Mutating a nanobody against a bacterial DUF1934 family protein

Target, the DUF1934 family protein: MENNVNIQTKQVVKQHGNKEKFSHSTQGSWQKRNAEFIRYNEQIDEAQVQVTVKIEDSGVKIIRKGDIKMNLHFVEGEDTITLYEITGGRIPLTVRTHSIIQFVTADGGKLKVHYDLIQDEEKMGTYQYEIIYKEIAK

Starting nanobody, numbered sequentially along the chain: DVQLQESGGGLVQAGGSLRLSCAASGSVLSGGNVGWWRQAPGKEREFVARILPYGITELADSVKGRFTISIDSAENTLALQMNRLKPEDTAVYYCFASKGRDYWGQGTQVTVSS

Modelled complex:
Amino acid sequence: MENNVNIQTKQVVKQHGNKEKFSHSTQGSWQKRNAEFIRYNEQIDEAQVQVTVKIEDSGVKIIRKGDIKMNLHFVEGEDTITLYEITGGRIPLTVRTHSIIQFVTADGGKLKVHYDLIQDEEKMGTYQYEIIYKEIAK
Amino acid sequence: DVQLQESGGGLVQAGGSLRLSCAASGSVLSGGNVGWWRQAPGKEREFVARILPYGITELADSVKGRFTISIDSAENTLALQMNRLKPEDTAVYYCFASKGRDYWGQGTQVTVSS
């Protein structure tokens, strides 16, 4: 079944001794089948991005498309490869997953992923992604 | 009105280092797509380094491993650390931000002597 949810996201980026935090509240959809799918839209400055979070037993994918394309695949203890695509550029990145923490309830859930991004064997930064989603009461 | 102001340019011998700073008079450095371009005499302006949305950085091939780009959110400044400078790095360096429209600084001269 697919349900409307309230969504809160938090992202933390640590690079070169600097730390930035990004928070976003929106509405989206939550679907449970053999995997969980959470879908929402986000805006970063002028960029409009459609986000799908896929949660399965084997790992987590955060799929971004629109003005920015970046398909992150998280598997604890493993490295995966992605392309960060925007107008005028493509950047190959390695995703190194440190931890995936998930809590699921009858009417929502929470996911937190802690990872590094690596380009050409150089660590670009350390990142945290958090999403909290809860069914909208009707 | 938003303004970008570069500083830190100057004369340095090959192999040396410089750190450029760009101060912004508004909130144009957040959200991504901020960076540095440079222009040598008689050449077109060329990309050097930028910070993209989600904190992803991009560097031109000619400066990878030598230059580092960062933002200091507390000081509202964009920095370019330039190490192992070469004579071909000689140029006017421009701070750039794109937020609704493009903003350019006035430039700072970097001269690398052999």
């Amino acid at each position: 079944m697919e349900n409307n949810v309230n969504i809160q996201t938090k992202q933390v980026v640590k690079q070169h001794g600097n730390k930035e935090k990004f928070s976003h509240s929106t509405q989206g959809s939550w679907q449970k089948r053999n995997a969980e799918f959470i879908r929402y839209n986000e805006q970063i400055d002028e960029a409009q991005v459609q986000v799908t979070v896929k949660i399965e037993d084997s790992g987590v994918k955060i799929i971004r498309k629109g003005d920015i394309k970046m398909n992150l695949h998280f598997v604890e203890g493993e490295d995966t490869i992605t392309l960060y695509e925007i107008t005028g550029g493509r950047i190959p990145l390695t995703v190194r997953t440190h931890s995936i923490i998930q809590f699921v309830t009858a009417d929502g859930g929470k996911l937190k992923v802690h990872y590094d991004l690596i380009q050409d064997e150089e660590k670009m930064g350390t990142y945290q992604y958090e999403i909290i989603y809860k069914e909208i009461a009707k | 009105d938003v303004q970008l102001q570069e500083s830190g340019g100057g004369l340095v011998q090959a192999g040396g280092s410089l750190r450029l700073s760009c101060a912004a008079s508004g909130s144009v450095l957040s959200g991504g797509n901020v960076g540095w371009w440079r222009q040598a005499p008689g050449k077109e302006r060329e990309f050097v380094a930028r910070i993209l949305p989600y904190g992803i950085t991009e560097l031109a091939d000619s400066v990878k491993g030598r230059f580092t780009i960062s933002i200091d959110s507390a000081e509202n400044t964009l920095a370019l650390q330039m190490n192992r400078l070469k004579p071909e790095d000689t140029a006017v360096y421009y701070c750039f931000a794109s937020k609704g429209r493009d903003y350019w600084g006035q430039g700072t001269q970097v001269t690398v002597s052999s």

All structures and changes in binding described here were predicted by computation, and none was checked by experiment.

1. L29F+T57M came out ahead of the starting nanobody in the prediction. In CDR2, T57 had only grazed target Q15, I91, Q119 and M124, whereas the longer, flexible methionine settled against Q15 and H16. Position 29 in CDR1 made no lasting contact as either leucine or phenylalanine. Methionine therefore offered the likelier explanation, although it was not tested alone. Both mutations were kept, and this design became the parent, the basis for further changes.

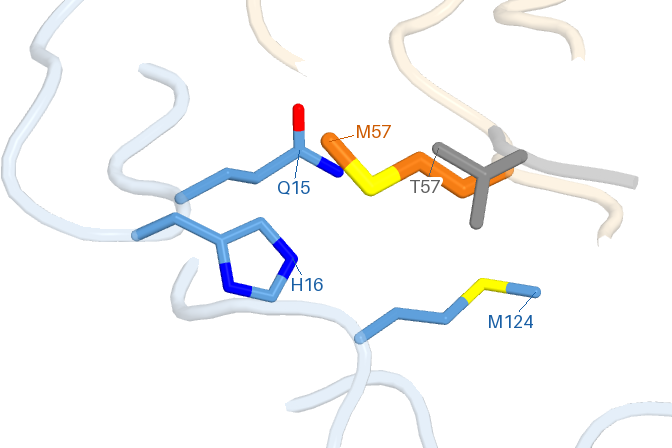
T57M with target Q15, H16 and M124, showing the old side chain in gray, the new one in orange and target residues in blue. In every panel, a dashed line is a polar contact in that particular model; a bond that most other predictions lack is treated as absent in the text.

2. N33V+L52A+M57Y was predicted to destabilize the complex relative to the parent, and no reliable binding mode emerged. L52 in CDR2 had rested on target Y84 and I86, a hydrophobic surface that alanine may have been too short to reach. Tyrosine at 57 also put a rigid ring where methionine had fitted against target Q15 and H16. N33 in CDR1 had had no regular contact to lose.

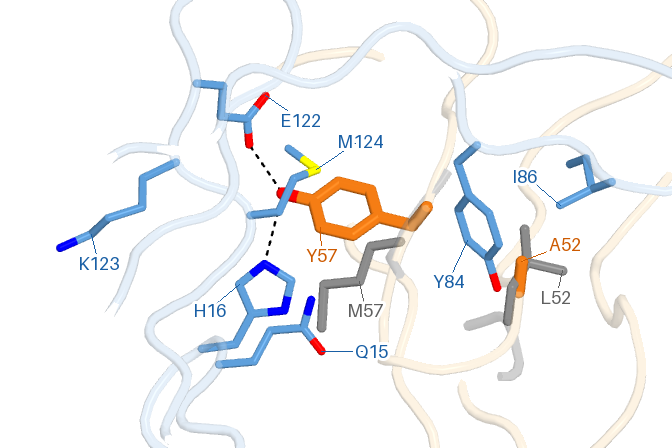
M57Y and L52A with target Q15, H16, Y84, I86 and M124.

3. E58Q+S98K came out level with the parent in the prediction and was not retained. Glutamine at CDR2 position 58 lay against target I91 just as glutamate had, suggesting that this contact did not need a charge. In CDR3, S98 had brushed target D45. Lysine brushed both D45 and E46 but formed no salt bridge with either acid.

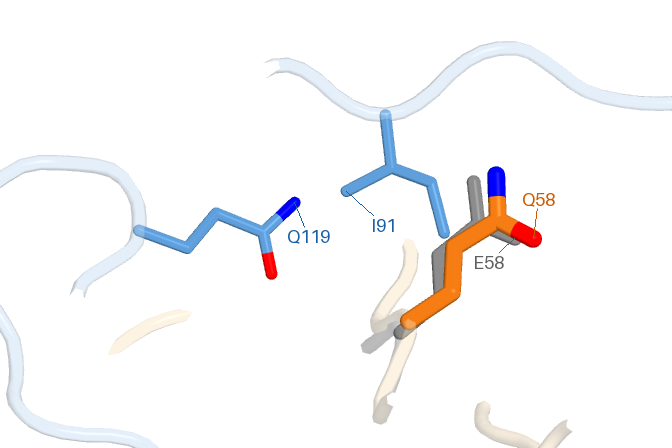
E58Q with target I91 and Q119.

4. L52E+G55L was expected to be a much weaker binder than the parent and could not be placed on the target with confidence. Glutamate brought a charge to the position that had covered target Y84 and I86, and burying a charge without a partner is costly. G55 in CDR2 had hydrogen-bonded through its backbone to target Q15 and Y127. Whether leucine disturbed those bonds could not be determined.

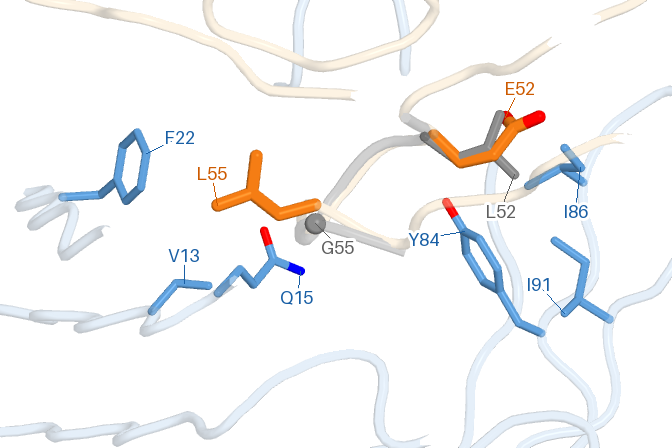
G55L and L52E with target V13, Q15, F22, Y84 and I86.

5. I56Y+K99Y fell far behind in the prediction, leaving no dependable model of the complex. I56 in CDR2 had nestled against target Y84, L93 and M124, where a larger ring with a polar tip may not have fitted. K99 in CDR3 had lain against target D45, and tyrosine removed the positive charge beside that acid. Either mutation could have been responsible.

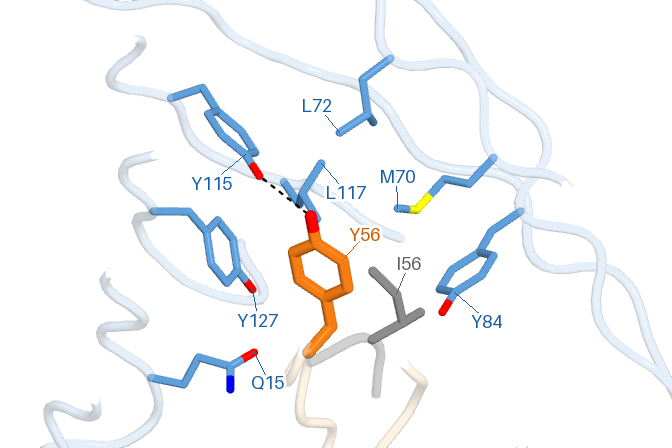
I56Y with target Q15, M70, Y84, L117 and Y127.

6. Y54L+G55N was expected to bind more weakly than the parent. Y54 in CDR2 had hydrogen-bonded to target E42 and R64 while packing against both, as well as I44, I68 and M70. Leucine kept only the packing on I44 and R64. Asparagine at 55 preserved the backbone bonds, added a hydrogen bond to target Q15 and reached V13 and F22. Position 55 thus had room for a side chain, but its gains apparently could not offset the lost tyrosine.

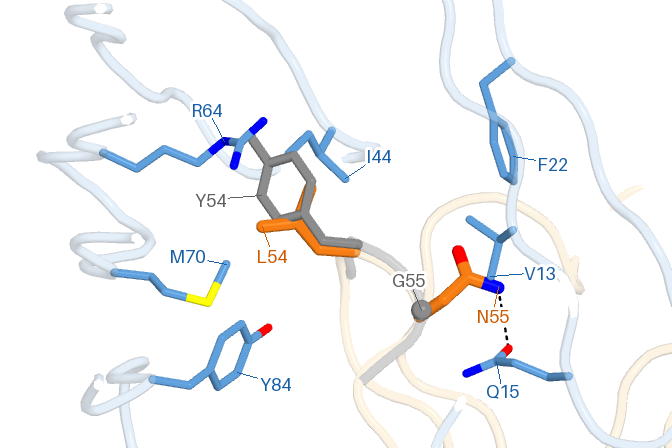
Y54L and G55N with target V13, Q15, F22, I44, R64 and M70.

7. L52Y+E58W came out behind in the prediction. Tyrosine at 52 kept leucine's contacts with target Y84 and I86 and added I91, while tryptophan at 58 stayed on target I91 and added Q119. These contacts did not explain the decline, but they showed that touching more of the target did not guarantee a better design.

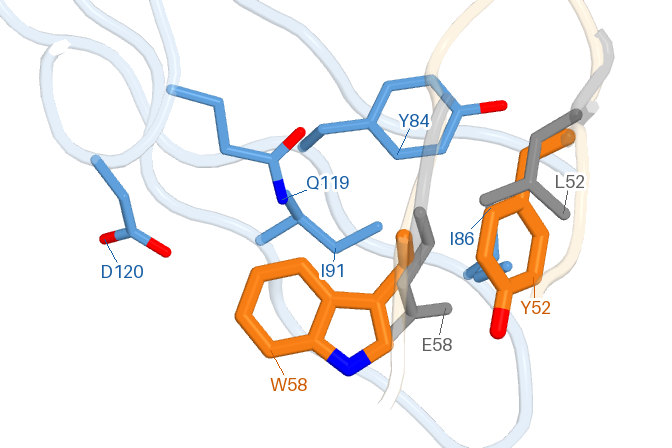
L52Y and E58W with target Y84, I86, I91 and Q119.

8. P53V+K99D was predicted to destabilize the complex severely, and the nanobody's position became uncertain. P53 in CDR2 had fitted against target I44 and I68, with a backbone hydrogen bond to Y84. Valine is also hydrophobic, but lacks the ring that restrains proline's backbone and may have shaped this loop. Aspartate at 99 reversed the charge next to target D45, possibly adding repulsion.

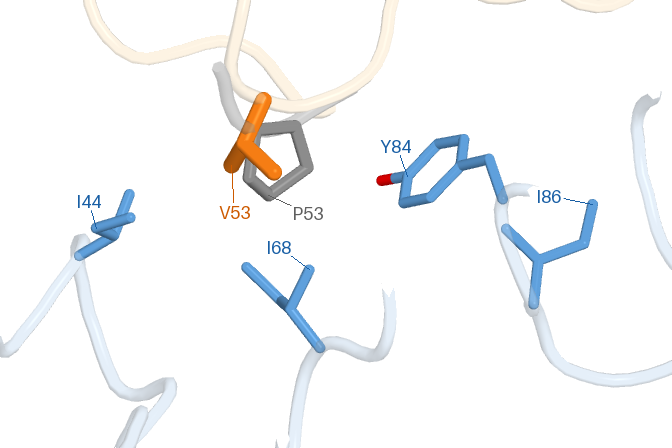
P53V with target I44, I68, Y84 and I86.

9. P53V+G55S was also expected to be a far weaker binder, again without a convincing binding mode. This time K99 was intact, and the accompanying mutation added only a small side chain where the G55 backbone had bonded to target Q15 and Y127. Since the larger asparagine had been accommodated there in design 6, suspicion fell on the loss of proline.

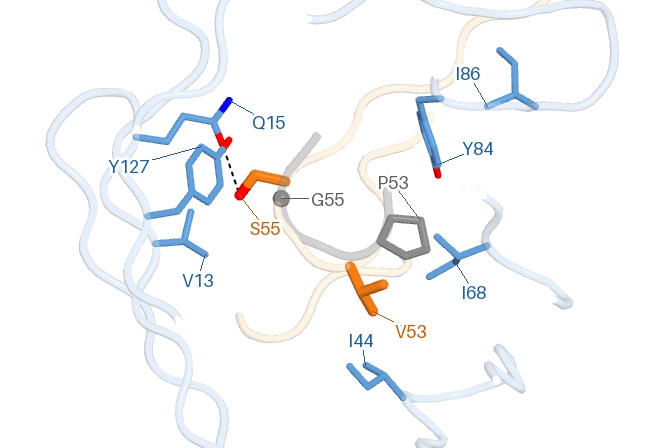
P53V and G55S with target V13, Q15, I44, I68, Y84 and Y127.

10. P53I+Y54F came out behind the parent in the prediction, with no trustworthy placement on the target. Phenylalanine kept the aromatic ring at 54 but lacked the hydroxyl suited to bonding with target E42 and R64. Isoleucine removed the proline that had sat on target I44 and I68. Keeping both positions hydrophobic was apparently not enough.

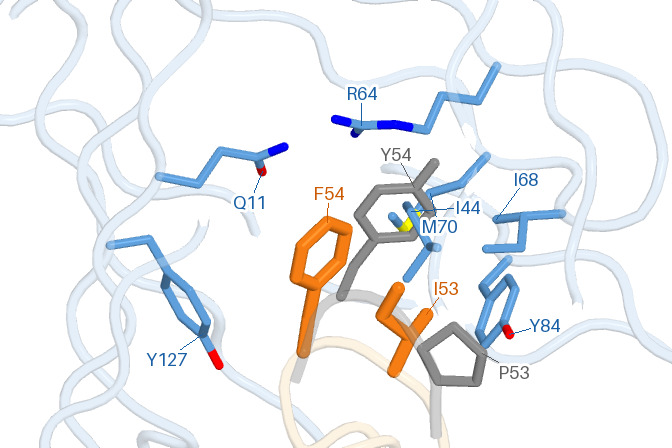
Y54F and P53I with target I44, R64, I68, M70 and Y84.

11. Y54I+M57I was predicted to destabilize the complex greatly, and its geometry could not be established. Isoleucine had neither the reach nor the hydroxyl with which Y54 had engaged target E42 and R64. At 57, a shorter, branched side chain replaced the methionine lying on target Q15 and H16, so two sites may have suffered at once.

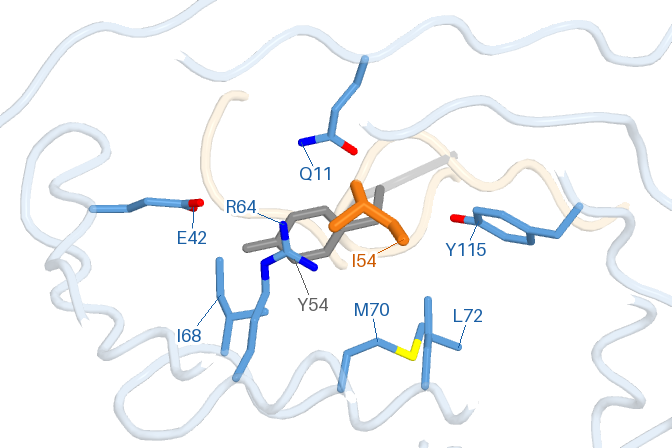
Y54I with target E42, R64, I68 and M70.

12. G31Y+Y54R+S98G finished far behind in the prediction and yielded no credible complex. Arginine at 54 could in principle have paired with target E42, but it also brought positive charge toward R64 and the nonpolar I44, I68 and M70. G31 in CDR1 and S98 had only skimmed target I44 and D45, respectively, so the effects of adding a ring at one and removing a side chain at the other were unclear.

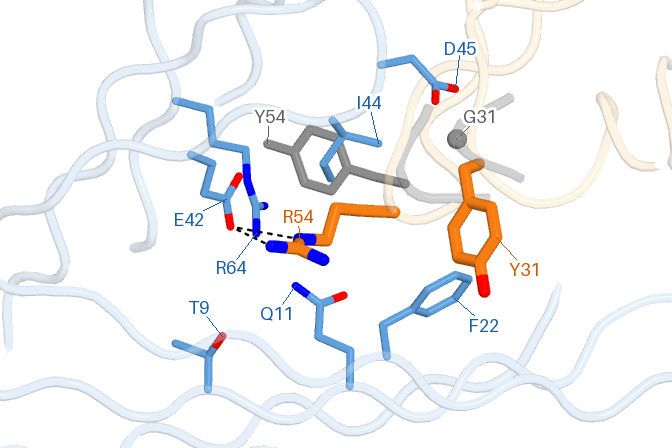
Y54R and G31Y with target F22, E42, I44, D45 and R64.

13. S30G+N33V+G55R was expected to be a much stronger binder than the parent. Arginine at 55 retained glycine's backbone bonds to target Q15 and Y127, laid its long side chain against V13 and F22, and formed a salt bridge with E20. The nanobody's framework residue S73 also gained packing against target E20. In CDR1, position 30 went from no lasting contact to a light touch on target F22, and position 33 remained without one. Arginine was the most plausible source of the gain, though no design isolated it. All three mutations passed into the new parent.

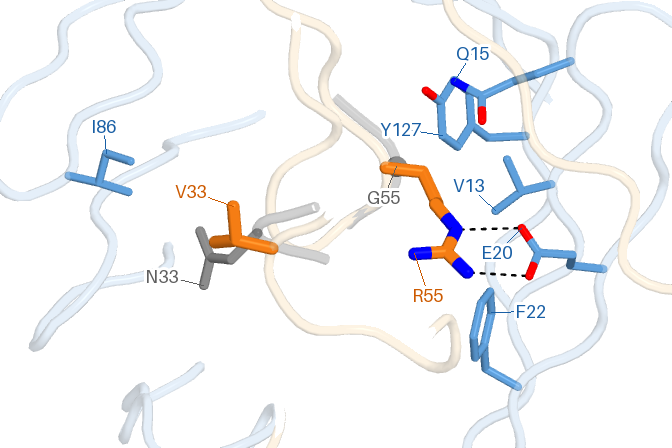
G55R and N33V with target V13, Q15, E20, F22 and Y127.

14. R50K+G100F came out far behind this new parent in the prediction. R50 in CDR2 had lightly touched target I86 and G88, and lysine made no steady contact. G100 in CDR3 had formed a backbone hydrogen bond to target D45, whereas phenylalanine leaned on E46 instead. The nanobody's G31 picked up a backbone bond to target D45, but its P53 lost contact with target I44. This suggested a shift in the interface that reached into CDR2.

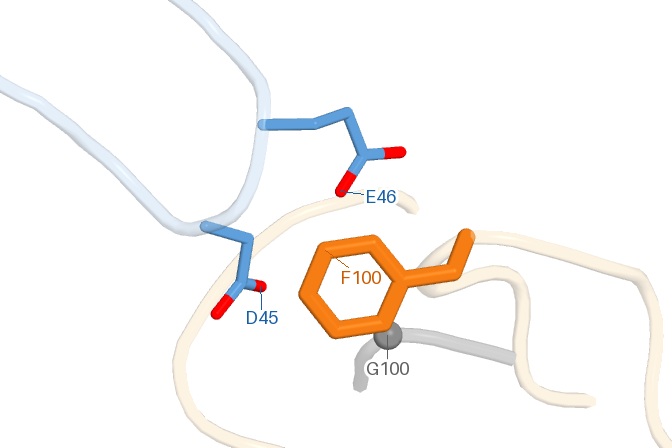
G100F with target D45 and E46.

15. P53T+R55Y was predicted to destabilize the complex markedly, leaving the binding mode unresolved. Tyrosine could not reproduce the salt bridge from R55 to target E20, even if its ring might have covered V13 and F22. Threonine placed a polar group where proline had met target I44 and I68, and may also have loosened the loop.

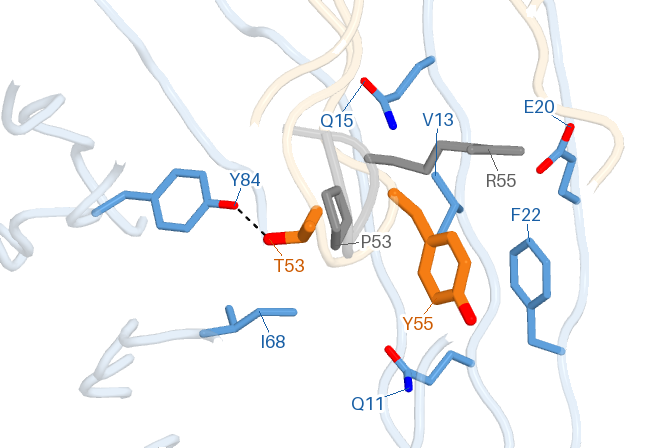
R55Y and P53T with target V13, E20, F22, I68 and Y84.

16. G31F+Y54V+M57S was expected to bind much more weakly than the parent, and no well-defined complex was found. Valine was probably too short to span the Y54 site and had no group to bond with target E42 and R64. Serine likewise offered little to replace methionine's packing on target Q15, H16 and M124. Phenylalanine at 31 may have added crowding near target I44.

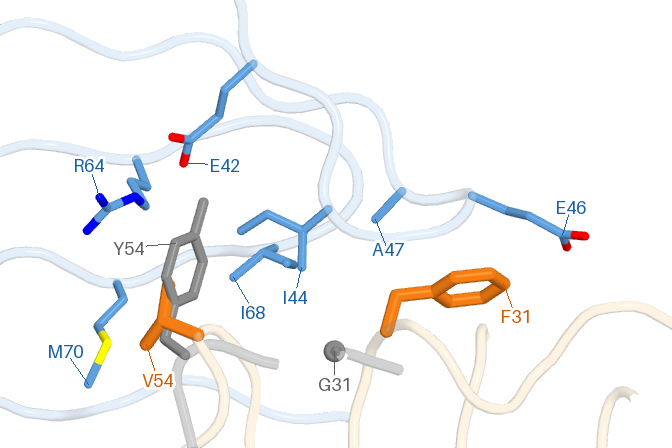
Y54V and G31F with target E42, I44, R64, I68 and M70.

The best nanobody was design 13, which carried L29F+S30G+N33V+G55R+T57M. It came out far ahead of the start in the prediction, although its interface was modelled with only moderate confidence.

Final sequence: DVQLQESGGGLVQAGGSLRLSCAASGSVFGGGVVGWWRQAPGKEREFVARILPYRIMELADSVKGRFTISIDSAENTLALQMNRLKPEDTAVYYCFASKGRDYWGQGTQVTVSS

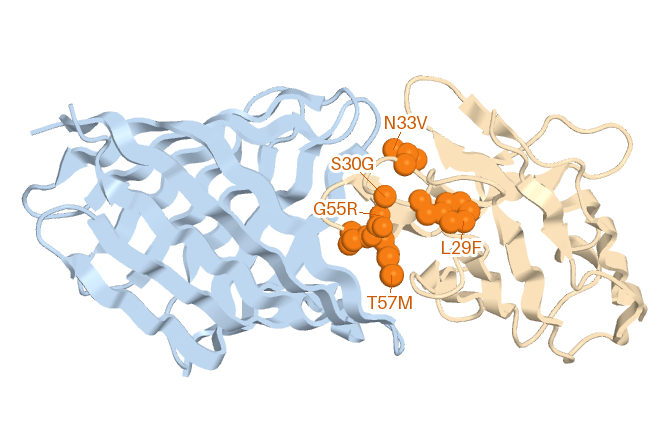
The final complex, with the target in pale blue, the nanobody in pale orange and the side chains that differ from the start as orange spheres.

The predictions favored an interface carried by CDR2 positions 52 to 58. They preferred leucine at 52 against target Y84 and I86, proline at 53 against I44 and I68, and tyrosine at 54, whose ring and hydroxyl suited the mixed surface of target E42, I44, R64, I68 and M70. At 55 they favored a long, positive side chain crossing target V13 and F22 to reach E20, with the backbone bonds to Q15 and Y127 intact. Isoleucine at 56 and methionine at 57 supplied packing on target Y84, M124, Q15 and H16, while 58 accepted glutamate or glutamine against target I91. Support came from the nanobody's K64, which formed a salt bridge with target D120, from its framework residues 68, 70, 71 and 73 along target H16, N18 and E20, and from its G100 backbone at target D45.

Above all, the predictions argued against replacing P53 or Y54, since every design that did so fell behind. They also disfavored designs with a small, charged or aromatic residue at 52, a replacement for M57, or an aromatic ring at 31, 56, 58 or 100. Because mutations were always made in combination, these preferences remained inferences about the individual positions.